Mutating a nanobody against bacterial peptide deformylase

The target is bacterial peptide deformylase: MSKLALSIYGDKVLREKGEEVDDFGEKIRYFFDNMVETMIVEGGVGLAAPQVGVSRRIAVVNPEPENEKTLIRMANPRIIATSDETETMEEGCLSIPGIRGDVIRSRAIEVLYQDEEGKEYKLEAEGLLARIIQHEIDHLNGVLFIDHLSTAKKLLIKPKLRKLREGR

The starting nanobody, numbered sequentially rather than by an antibody scheme: QVQLVESGGGLVRTGGSLRLSCAASGSISRNYTVKWYRQAPGLQREWIATIAVNGKAYYASSVEGRFTGSRENEETVYLYLNNLEPEDTAVYYCEVIIPPFNERYWGQGTQVTVSS

A model of the two together, with the target as the first chain:
């Protein structure tokens, strides 16, 4: 397994919609392993394939980073239900270093997904796990957490975003 | 607010060893990642090691087998530098990353100088 290079704000891949996975096998399992290692080495609780330069509908999440049993590998995740109840929490992103902001998201979701072998699951998630999954699915649709910030906050972070893009 | 202090640098001969420490002050949880970097004069900052939240350590190929990272306690992480070579001369930095929101904190750096 090896650490993959992160895509940083300004990279075109972060705005692309990921392609569905139908080619389950050793290459997909290996890619999931590399994604998991990259998430761990970078100190994250979630990572989407566009963040490592790959336009596929693949994500890995772990709300309790010290616990292997809470790790979830997701191919083709799709939210099928959201709660009316929402929660505001501050978010950050491995691909947008040094920027954080308040994001409103549904407190609970139902998501359909496949594991690294292509086996299908339905997951009911709430709280932090639900937030992480919503964040990662946004990545698969070319949406970044900064897209959800208030107009005032977007203006405040604009100079920092310009520096990130220019440092590419 | 977390503050990080690196220490343990110094002058050492080729083949020697040093122990660097990354000490955090302020509110620190056991759920943080420590990344070690180094920067030689005129070069880009290079990632060299990660002591992850899950307790495992990861290394760049340039230092694997020579450097060992470990967590001493909730506030202190060590990086053991063994079999040092002149090419290891650099300022060494630690970065703390606090999940889930990726708060990042940097230390001021500690100089390591390896003489022939």
């Amino acid at each position: 397994m090896s650490k993959l290079a992160l895509s940083i704000y300004g990279d075109k891949v972060l705005r692309e919609k990921g392609e569905e996975v139908d080619d389950f096998g050793e290459k997909i399992r290996y890619f999931f392993d590399n994604m998991v290692e990259t998430m761990i080495v970078e100190g994250g609780v979630g990572l989407a394939a566009p963040q490592v330069g790959v336009s596929r509908r693949i994500a890995v999440v772990n709300p309790e980073p010290e616990n292997e049993k809470t790790l979830i590998r997701m191919a083709n995740p799709r939210i099928i239900a959201t709660s009316d109840e929402t929660e505001t929490m501050e978010e950050g992103c491995l691909s947008i270093p040094g920027i954080r902001g308040d994001v409103i998201r549904s407190r609970a979701i139902e998501v359909l997904y496949q594991d690294e072998e292509g086996k299908e699951y339905k997951l009911e998630a709430e709280g932090l796990l639900a937030r992480i999954i919503q964040h990662e699915i946004d990545h698969l649709n070319g949406v970044l957490f900064i897209d959800h910030l208030s107009t005032a906050k977007k203006l405040l972070i604009k100079p920092k975003l310009r520096k990130l893009r220019e440092g590419r | 607010q977390v503050q990080l202090v690196e220490s343990g640098g110094g002058l050492v001969r080729t083949g020697g060893s040093l122990r660097l420490s990354c000490a955090a002050s302020g509110s620190i949880s056991r759920n943080y990642t420590v990344k070690w970097y180094r920067q030689a004069p005129g070069l880009q900052r290079e990632w060299i090691a990660t002591i992850a939240v899950n307790g495992k350590a990861y290394y760049a190929s340039s230092v694997e087998g020579r450097f060992t990272g470990s967590r001493e306690n909730e506030e202190t992480v060590y990086l053991y530098l063994n079999n040092l070579e002149p090419e290891d001369t650099a300022v060494y930095y630690c970065e703390v990353i606090i999940p889930p929101f990726n708060e990042r904190y940097w230390g001021q750096g500690t100089q390591v100088t390896v003489s022939s």

All structures and outcomes described here are computed predictions, and none comes from an experiment.

The first variant, T50S+Y58H+P100S+E103Y, comes out far behind the starting baseline in the prediction. In that baseline, the binder's Thr50 hydrogen-bonds to the backbone of target Val41, Tyr58 lies against target Glu37, Ile40 and Val41, and Pro100 rests on target Val45 and Leu128. Binder Glu103 only grazes target Arg100. The variant cannot be placed reliably, but making two largely nonpolar contacts more polar may be the cost.

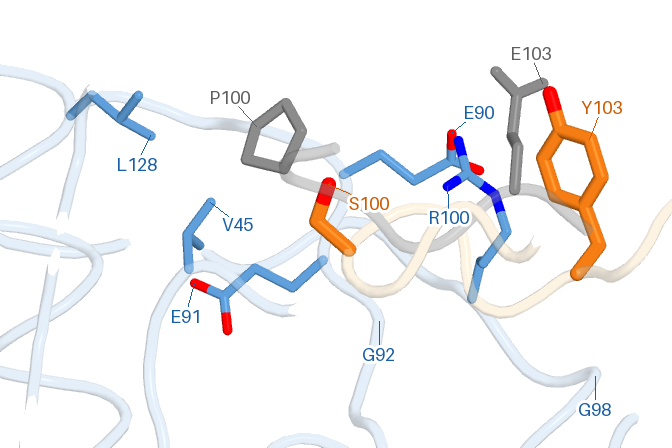
P100S and E103Y laid onto the baseline pose near target Val45, Arg100 and Leu128, with old side chains gray, new ones orange and target residues blue. The close-ups each come from a single predicted structure, whose polar contacts are dashed; a bond that most other predictions lack is treated as absent in the text.

With T33F+V53N+P100L+F101Y, predicted affinity decreases. Binder Thr33 in CDR1 normally meets target Gly43, Val53 in CDR2 meets target Pro65 and Glu66, and Phe101 in CDR3 meets target Met89 and Glu91. Phenylalanine may be too bulky at position 33, though without a dependable pose the four mutations cannot be told apart.

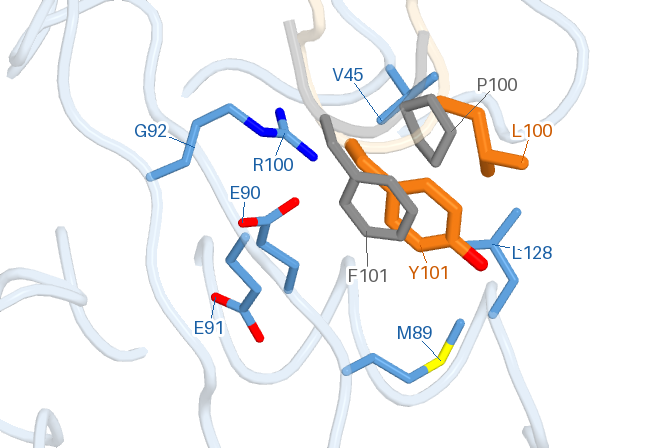
F101Y and P100L beside target Val45, Met89, Glu91 and Leu128.

N31Y+T50E+V53R+N54F is far inferior by the score. Binder Asn31 and Asn54 are peripheral, whereas Thr50 and Val53 sit against target Val41 and Pro65, respectively. No clear binding mode emerges, and placing charges on those nonpolar side chains is one plausible reason.

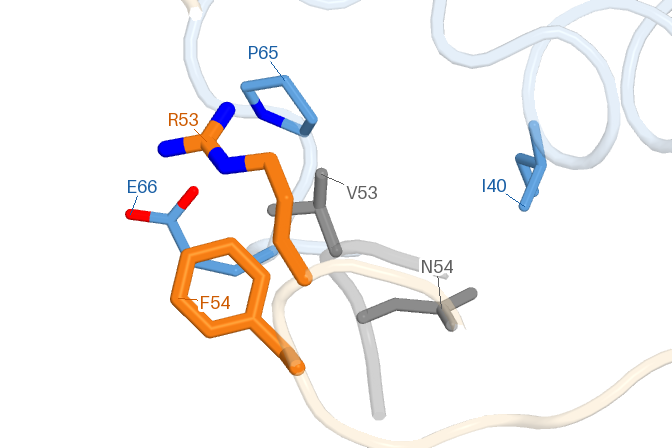
V53R and N54F overlaid on the baseline pose, with target Ile40, Pro65 and Glu66.

Y58R+I97M is expected to reduce affinity sharply. Binder Ile97 only brushes target Glu42 and Gly43, so Tyr58 has more to lose. Arginine could in principle pair with target Glu37, but it probably replaces the ring poorly over target Ile40 and Val41. The variant's own contacts are uncertain.

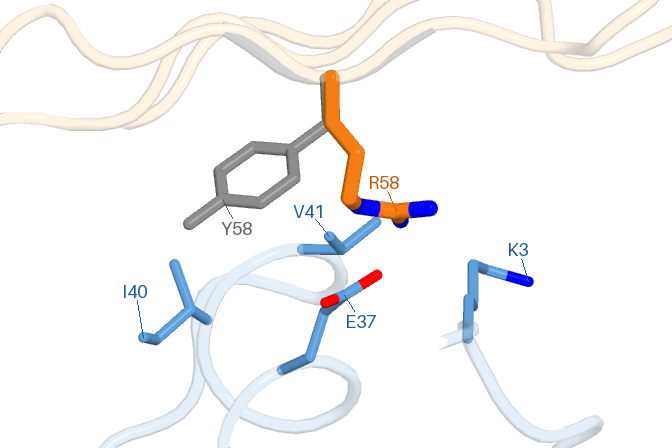
Y58R superimposed on the baseline pose beside target Glu37, Ile40 and Val41.

T50A+F101W comes out ahead in the prediction and becomes the baseline. Binder Ala50 gives up the hydrogen bond to target Val41 but still touches that residue. Binder Trp101 loses phenylalanine's contact with target Met89 and its backbone hydrogen bond to target Arg100. Instead it hydrogen-bonds to the backbone of target Glu90 and lies against Glu90, Glu91, Gly92, Arg131 and His135. The indole offers a broader surface and an NH donor, which likely explains the gain, although neither mutation is tested alone.

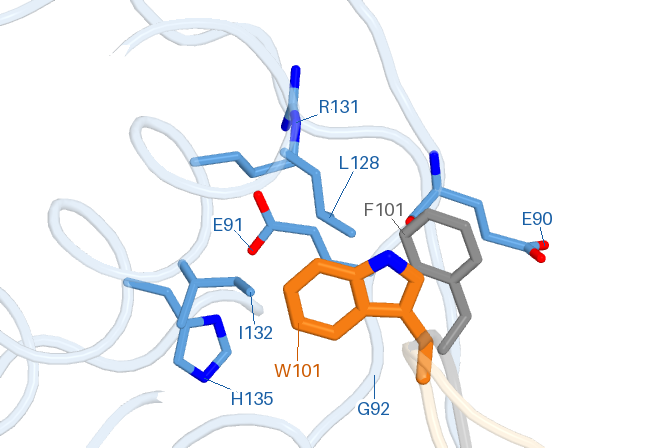
F101W among target Glu90, Glu91, Gly92, Arg131 and His135.

Y58W+P100V+E103H+R104K is predicted to be very harmful. Binder Glu103 and Arg104 hardly reach the target, so suspicion falls on Tyr58, against the target helix bearing Ile40 and Val41, and Pro100, against target Val45. Both replacements are hydrophobic, which suggests that shape matters too, but there is no reliable pose to confirm it.

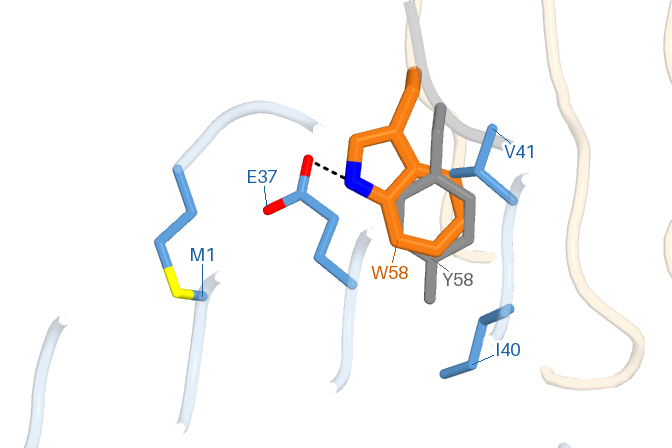
Y58W near target Met1, Glu37, Ile40 and Val41.

Predicted affinity decreases steeply with K35R+A50V+Y58V+N102D. In the baseline, binder Lys35 forms a salt bridge with target Glu42, and Asn102 leans on target Leu94. The variant reshapes the first contact, brings a charge to the second, and alters both CDR2 side chains on target Val41. Its placement is unresolved, and any of these could contribute.

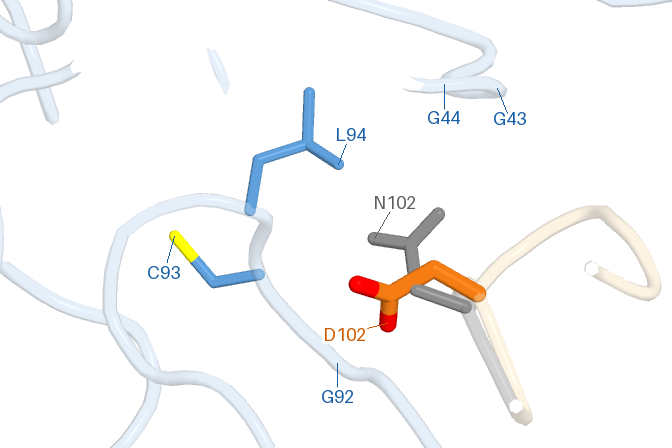
N102D beside target Gly92, Cys93 and Leu94.

I97T+N102T comes out far behind the baseline in the prediction. Binder Thr97 still meets target Gly43, as isoleucine does, but Thr102 has no lasting hold on target Leu94. Elsewhere, binder Thr33 loses target Gly43 and Val53 loses target Pro65, while Lys35 gains a hydrogen bond to the backbone of target Glu42. The two CDR3 threonines may shift how the other loops sit, at a cost the extra bond does not repay.

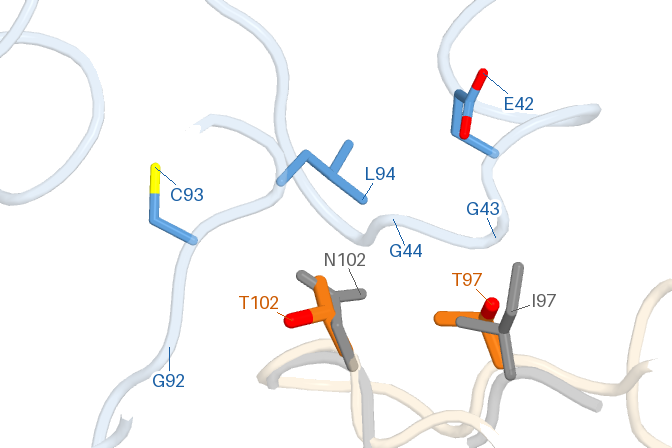
N102T and I97T with target Glu42, Gly43 and Leu94.

T33I+N54D+P100K+W101V is expected to reduce affinity greatly, and it yields no trustworthy pose. Valine at binder position 101 has neither the reach of tryptophan nor a side-chain donor for target Glu90. Lysine at position 100 puts a flexible, charged chain where proline meets target Val45. Either could undo the grip of CDR3.

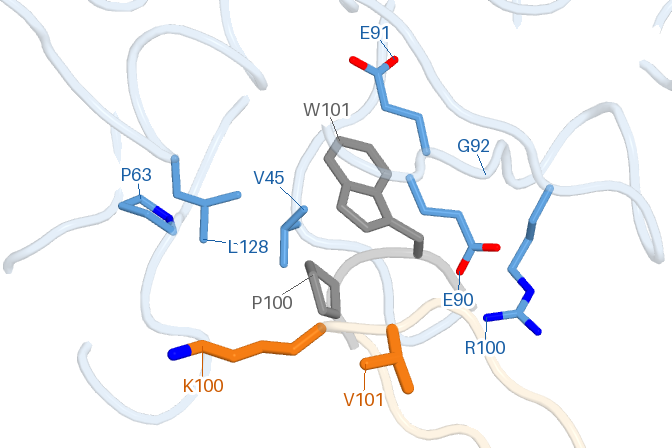
W101V and P100K laid onto the baseline pose near target Val45, Glu90, Glu91 and Leu128.

K35G+N54S+I97L+P100K is much inferior by the score. Glycine at binder position 35 cannot form the salt bridge to target Glu42, Leu97 changes the shape presented to target Gly43, and Pro100 again becomes lysine. The complex is too uncertain to read, but losing the charge pair and the proline are the likelier causes.

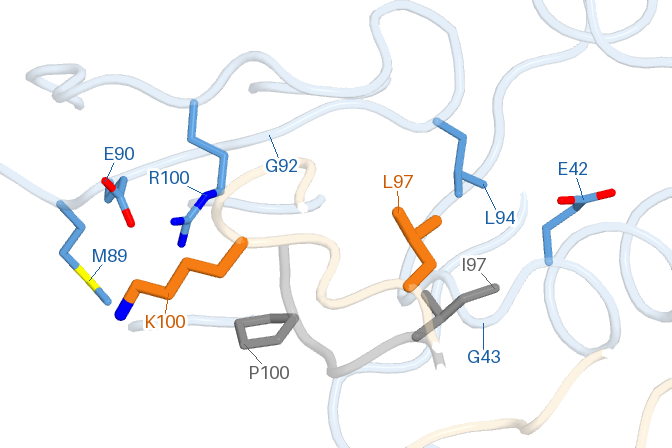
I97L and P100K overlaid on the baseline pose, with target Glu42, Gly43, Glu90 and Leu94.

N31F+K35R+Y58D+N102S is predicted to be strongly harmful. Aspartate at binder position 58 removes the ring covering target Ile40 and Val41 and may repel target Glu37. The binder's contacts with target Glu42 and Leu94 are also at stake, and no settled pose shows which change matters.

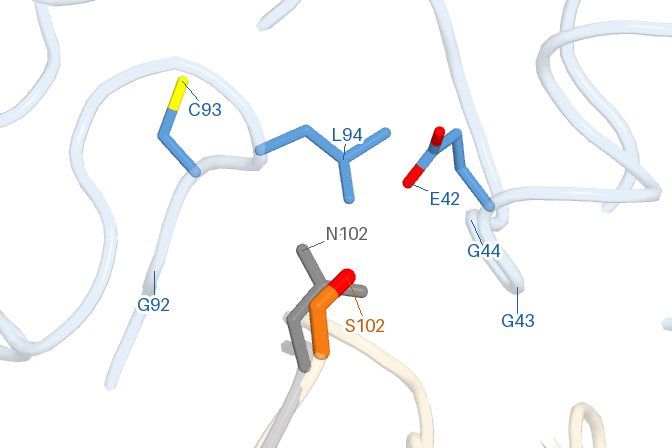
N102S near target Gly43, Cys93 and Leu94.

For K35R+P100V, predicted affinity decreases by a wide margin. Arginine keeps the positive charge facing target Glu42, and valine keeps a small nonpolar group facing target Val45, yet the nanobody no longer docks convincingly. The salt bridge may depend on lysine's geometry, or CDR3 may need proline to restrict its backbone. This pair does not distinguish the two.

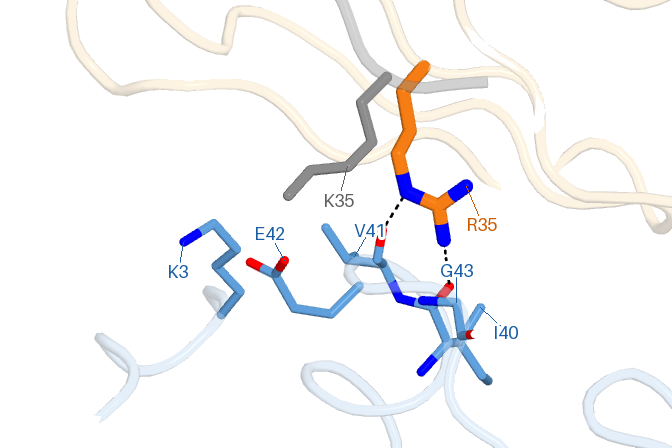
K35R beside target Val41, Glu42 and Gly43.

V34T+V53A+N54S+N102A is superior by the score, and all four mutations are carried forward. Binder position 34 makes no stable contact before or after, and Ser54 drops asparagine's faint contacts with target Glu66 and Glu68. Binder Ala53 keeps target Glu66 but not Pro65, Ala102 only skims target Leu94, and Trp101 no longer packs against target Glu90. The contacts do not explain the gain, though they suggest that close packing on Leu94 is dispensable.

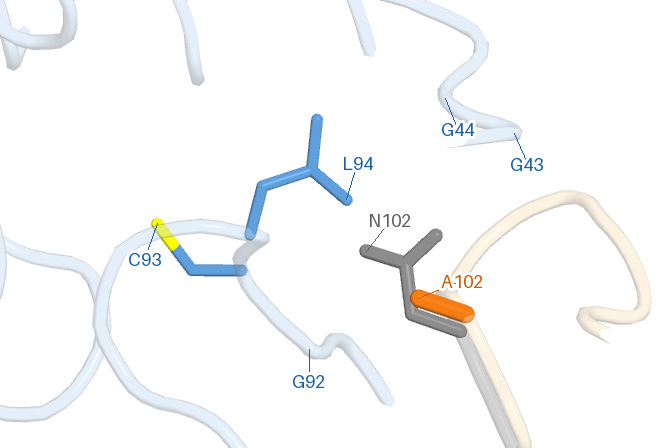
N102A next to target Gly92, Cys93 and Leu94.

S29G+N31S+I97V+R104S is expected to enhance affinity and becomes the baseline. Binder position 29 stays off the target, Ser31 remains at the edge of target Pro65 and Glu66, and Val97 preserves the contact with target Gly43. Binder Ser104 sheds arginine's glancing contacts with target Glu42 and Leu94. No new contact at these positions accounts for the improvement. Since valine resembles threonine in shape, polarity at position 97 may have contributed to the I97T+N102T result.

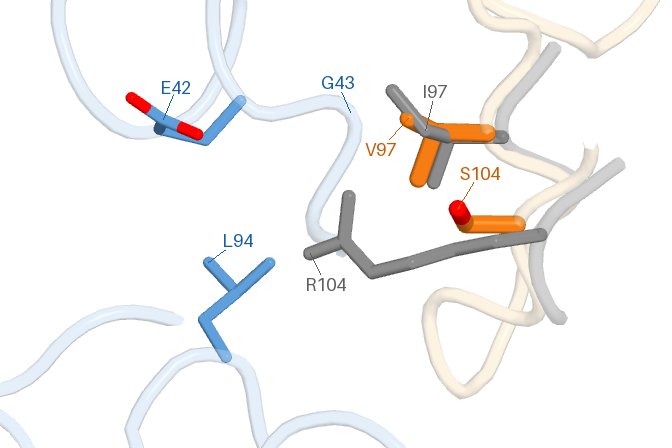
I97V and R104S with target Glu42, Gly43 and Leu94.

A52V+P100S falls far behind in the prediction. Binder position 52 moves from grazing target Ile40 to resting on target Glu66, which also gains hydrogen bonds from binder Ala53 and Ser54. Binder Ser100 trades proline's packing on target Val45 and Leu128 for a backbone hydrogen bond to target Arg100. Meanwhile, binder Trp101 loses its bond to target Glu90, Thr33 leaves target Gly43, and Ala53 loses a contact with target Pro65 that the baseline has regained. The new polar contacts appear to be poor compensation for a disturbed CDR3.

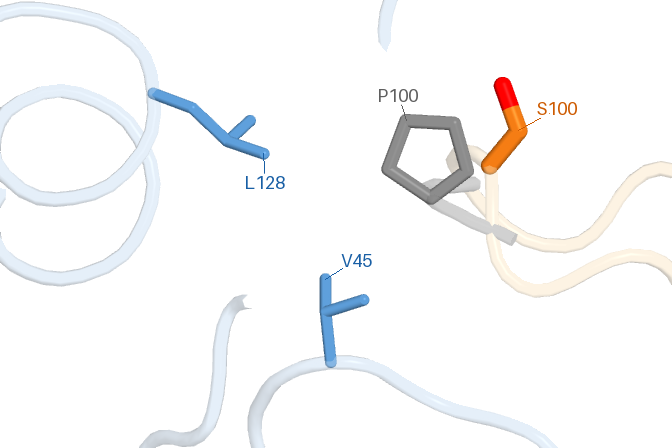
P100S beside target Val45 and Leu128.

T33S+K35Y+A52V+P100M is predicted to be very harmful. Tyrosine at binder position 35 has no positive charge for target Glu42. Methionine at position 100 is nonpolar enough for target Val45 and Leu128 but lacks proline's compact, rigid ring. Both are plausible causes, though the pose is undetermined and the other two mutations may share the blame.

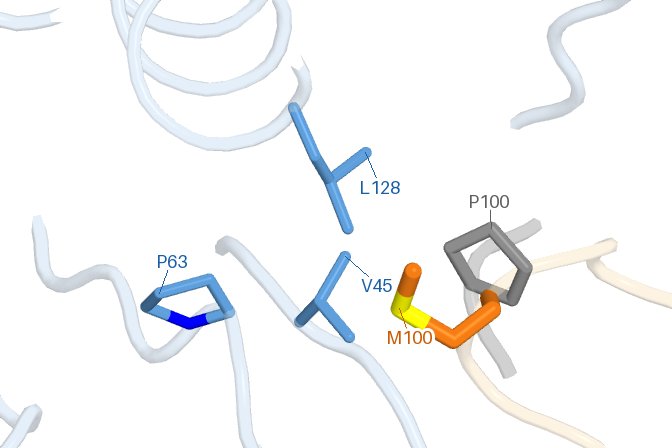
P100M superimposed on the baseline pose near target Val45, Pro63 and Leu128.

The best design overall combines T50A+F101W, V34T+V53A+N54S+N102A and S29G+N31S+I97V+R104S. It comes out far ahead of the start in the prediction, with a confidently modelled interface.

Its sequence: QVQLVESGGGLVRTGGSLRLSCAASGSIGRSYTTKWYRQAPGLQREWIAAIAASGKAYYASSVEGRFTGSRENEETVYLYLNNLEPEDTAVYYCEVVIPPWAESYWGQGTQVTVSS

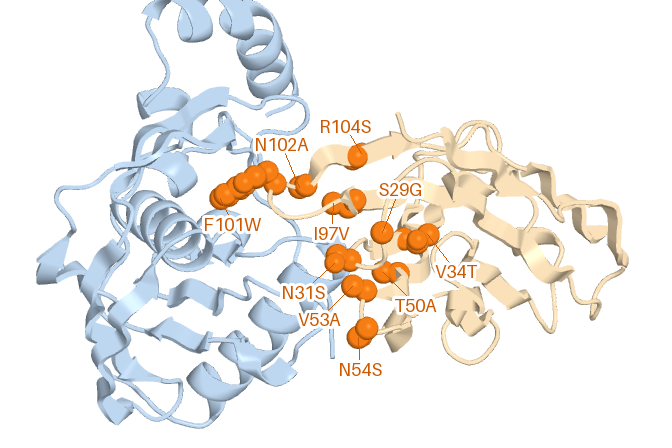
The final complex, with the target pale blue, the binder pale orange and side chains that differ from the start as orange spheres.

The predictions favor a CDR3 with proline at position 100, on target Val45 and Leu128, followed by tryptophan. In the final model, binder Trp101 hydrogen-bonds to the backbone of target Glu90 and contacts Glu91, Gly92, Arg131, Ile132 and His135. Along the target helix from Glu37 to Glu42, they favor binder Lys35 for the salt bridge and Tyr58 over target Ile40 and Val41, joined on Val41 by binder Ala50 and framework Trp47. Compact side chains complete the interface, with binder Thr33 and Val97 on target Gly43, and binder Ala53 and Pro99 on target Pro65. Small residues suffice at binder positions 31, 54, 102 and 104.

The predictions disfavor every variant that replaces binder Lys35, Tyr58 or Pro100, even conservatively, although none of these is mutated alone. They also argue against bringing charge onto the nonpolar patches, and against collecting extra hydrogen bonds at the expense of the packing on target Gly43, Val45, Pro65 and Leu128.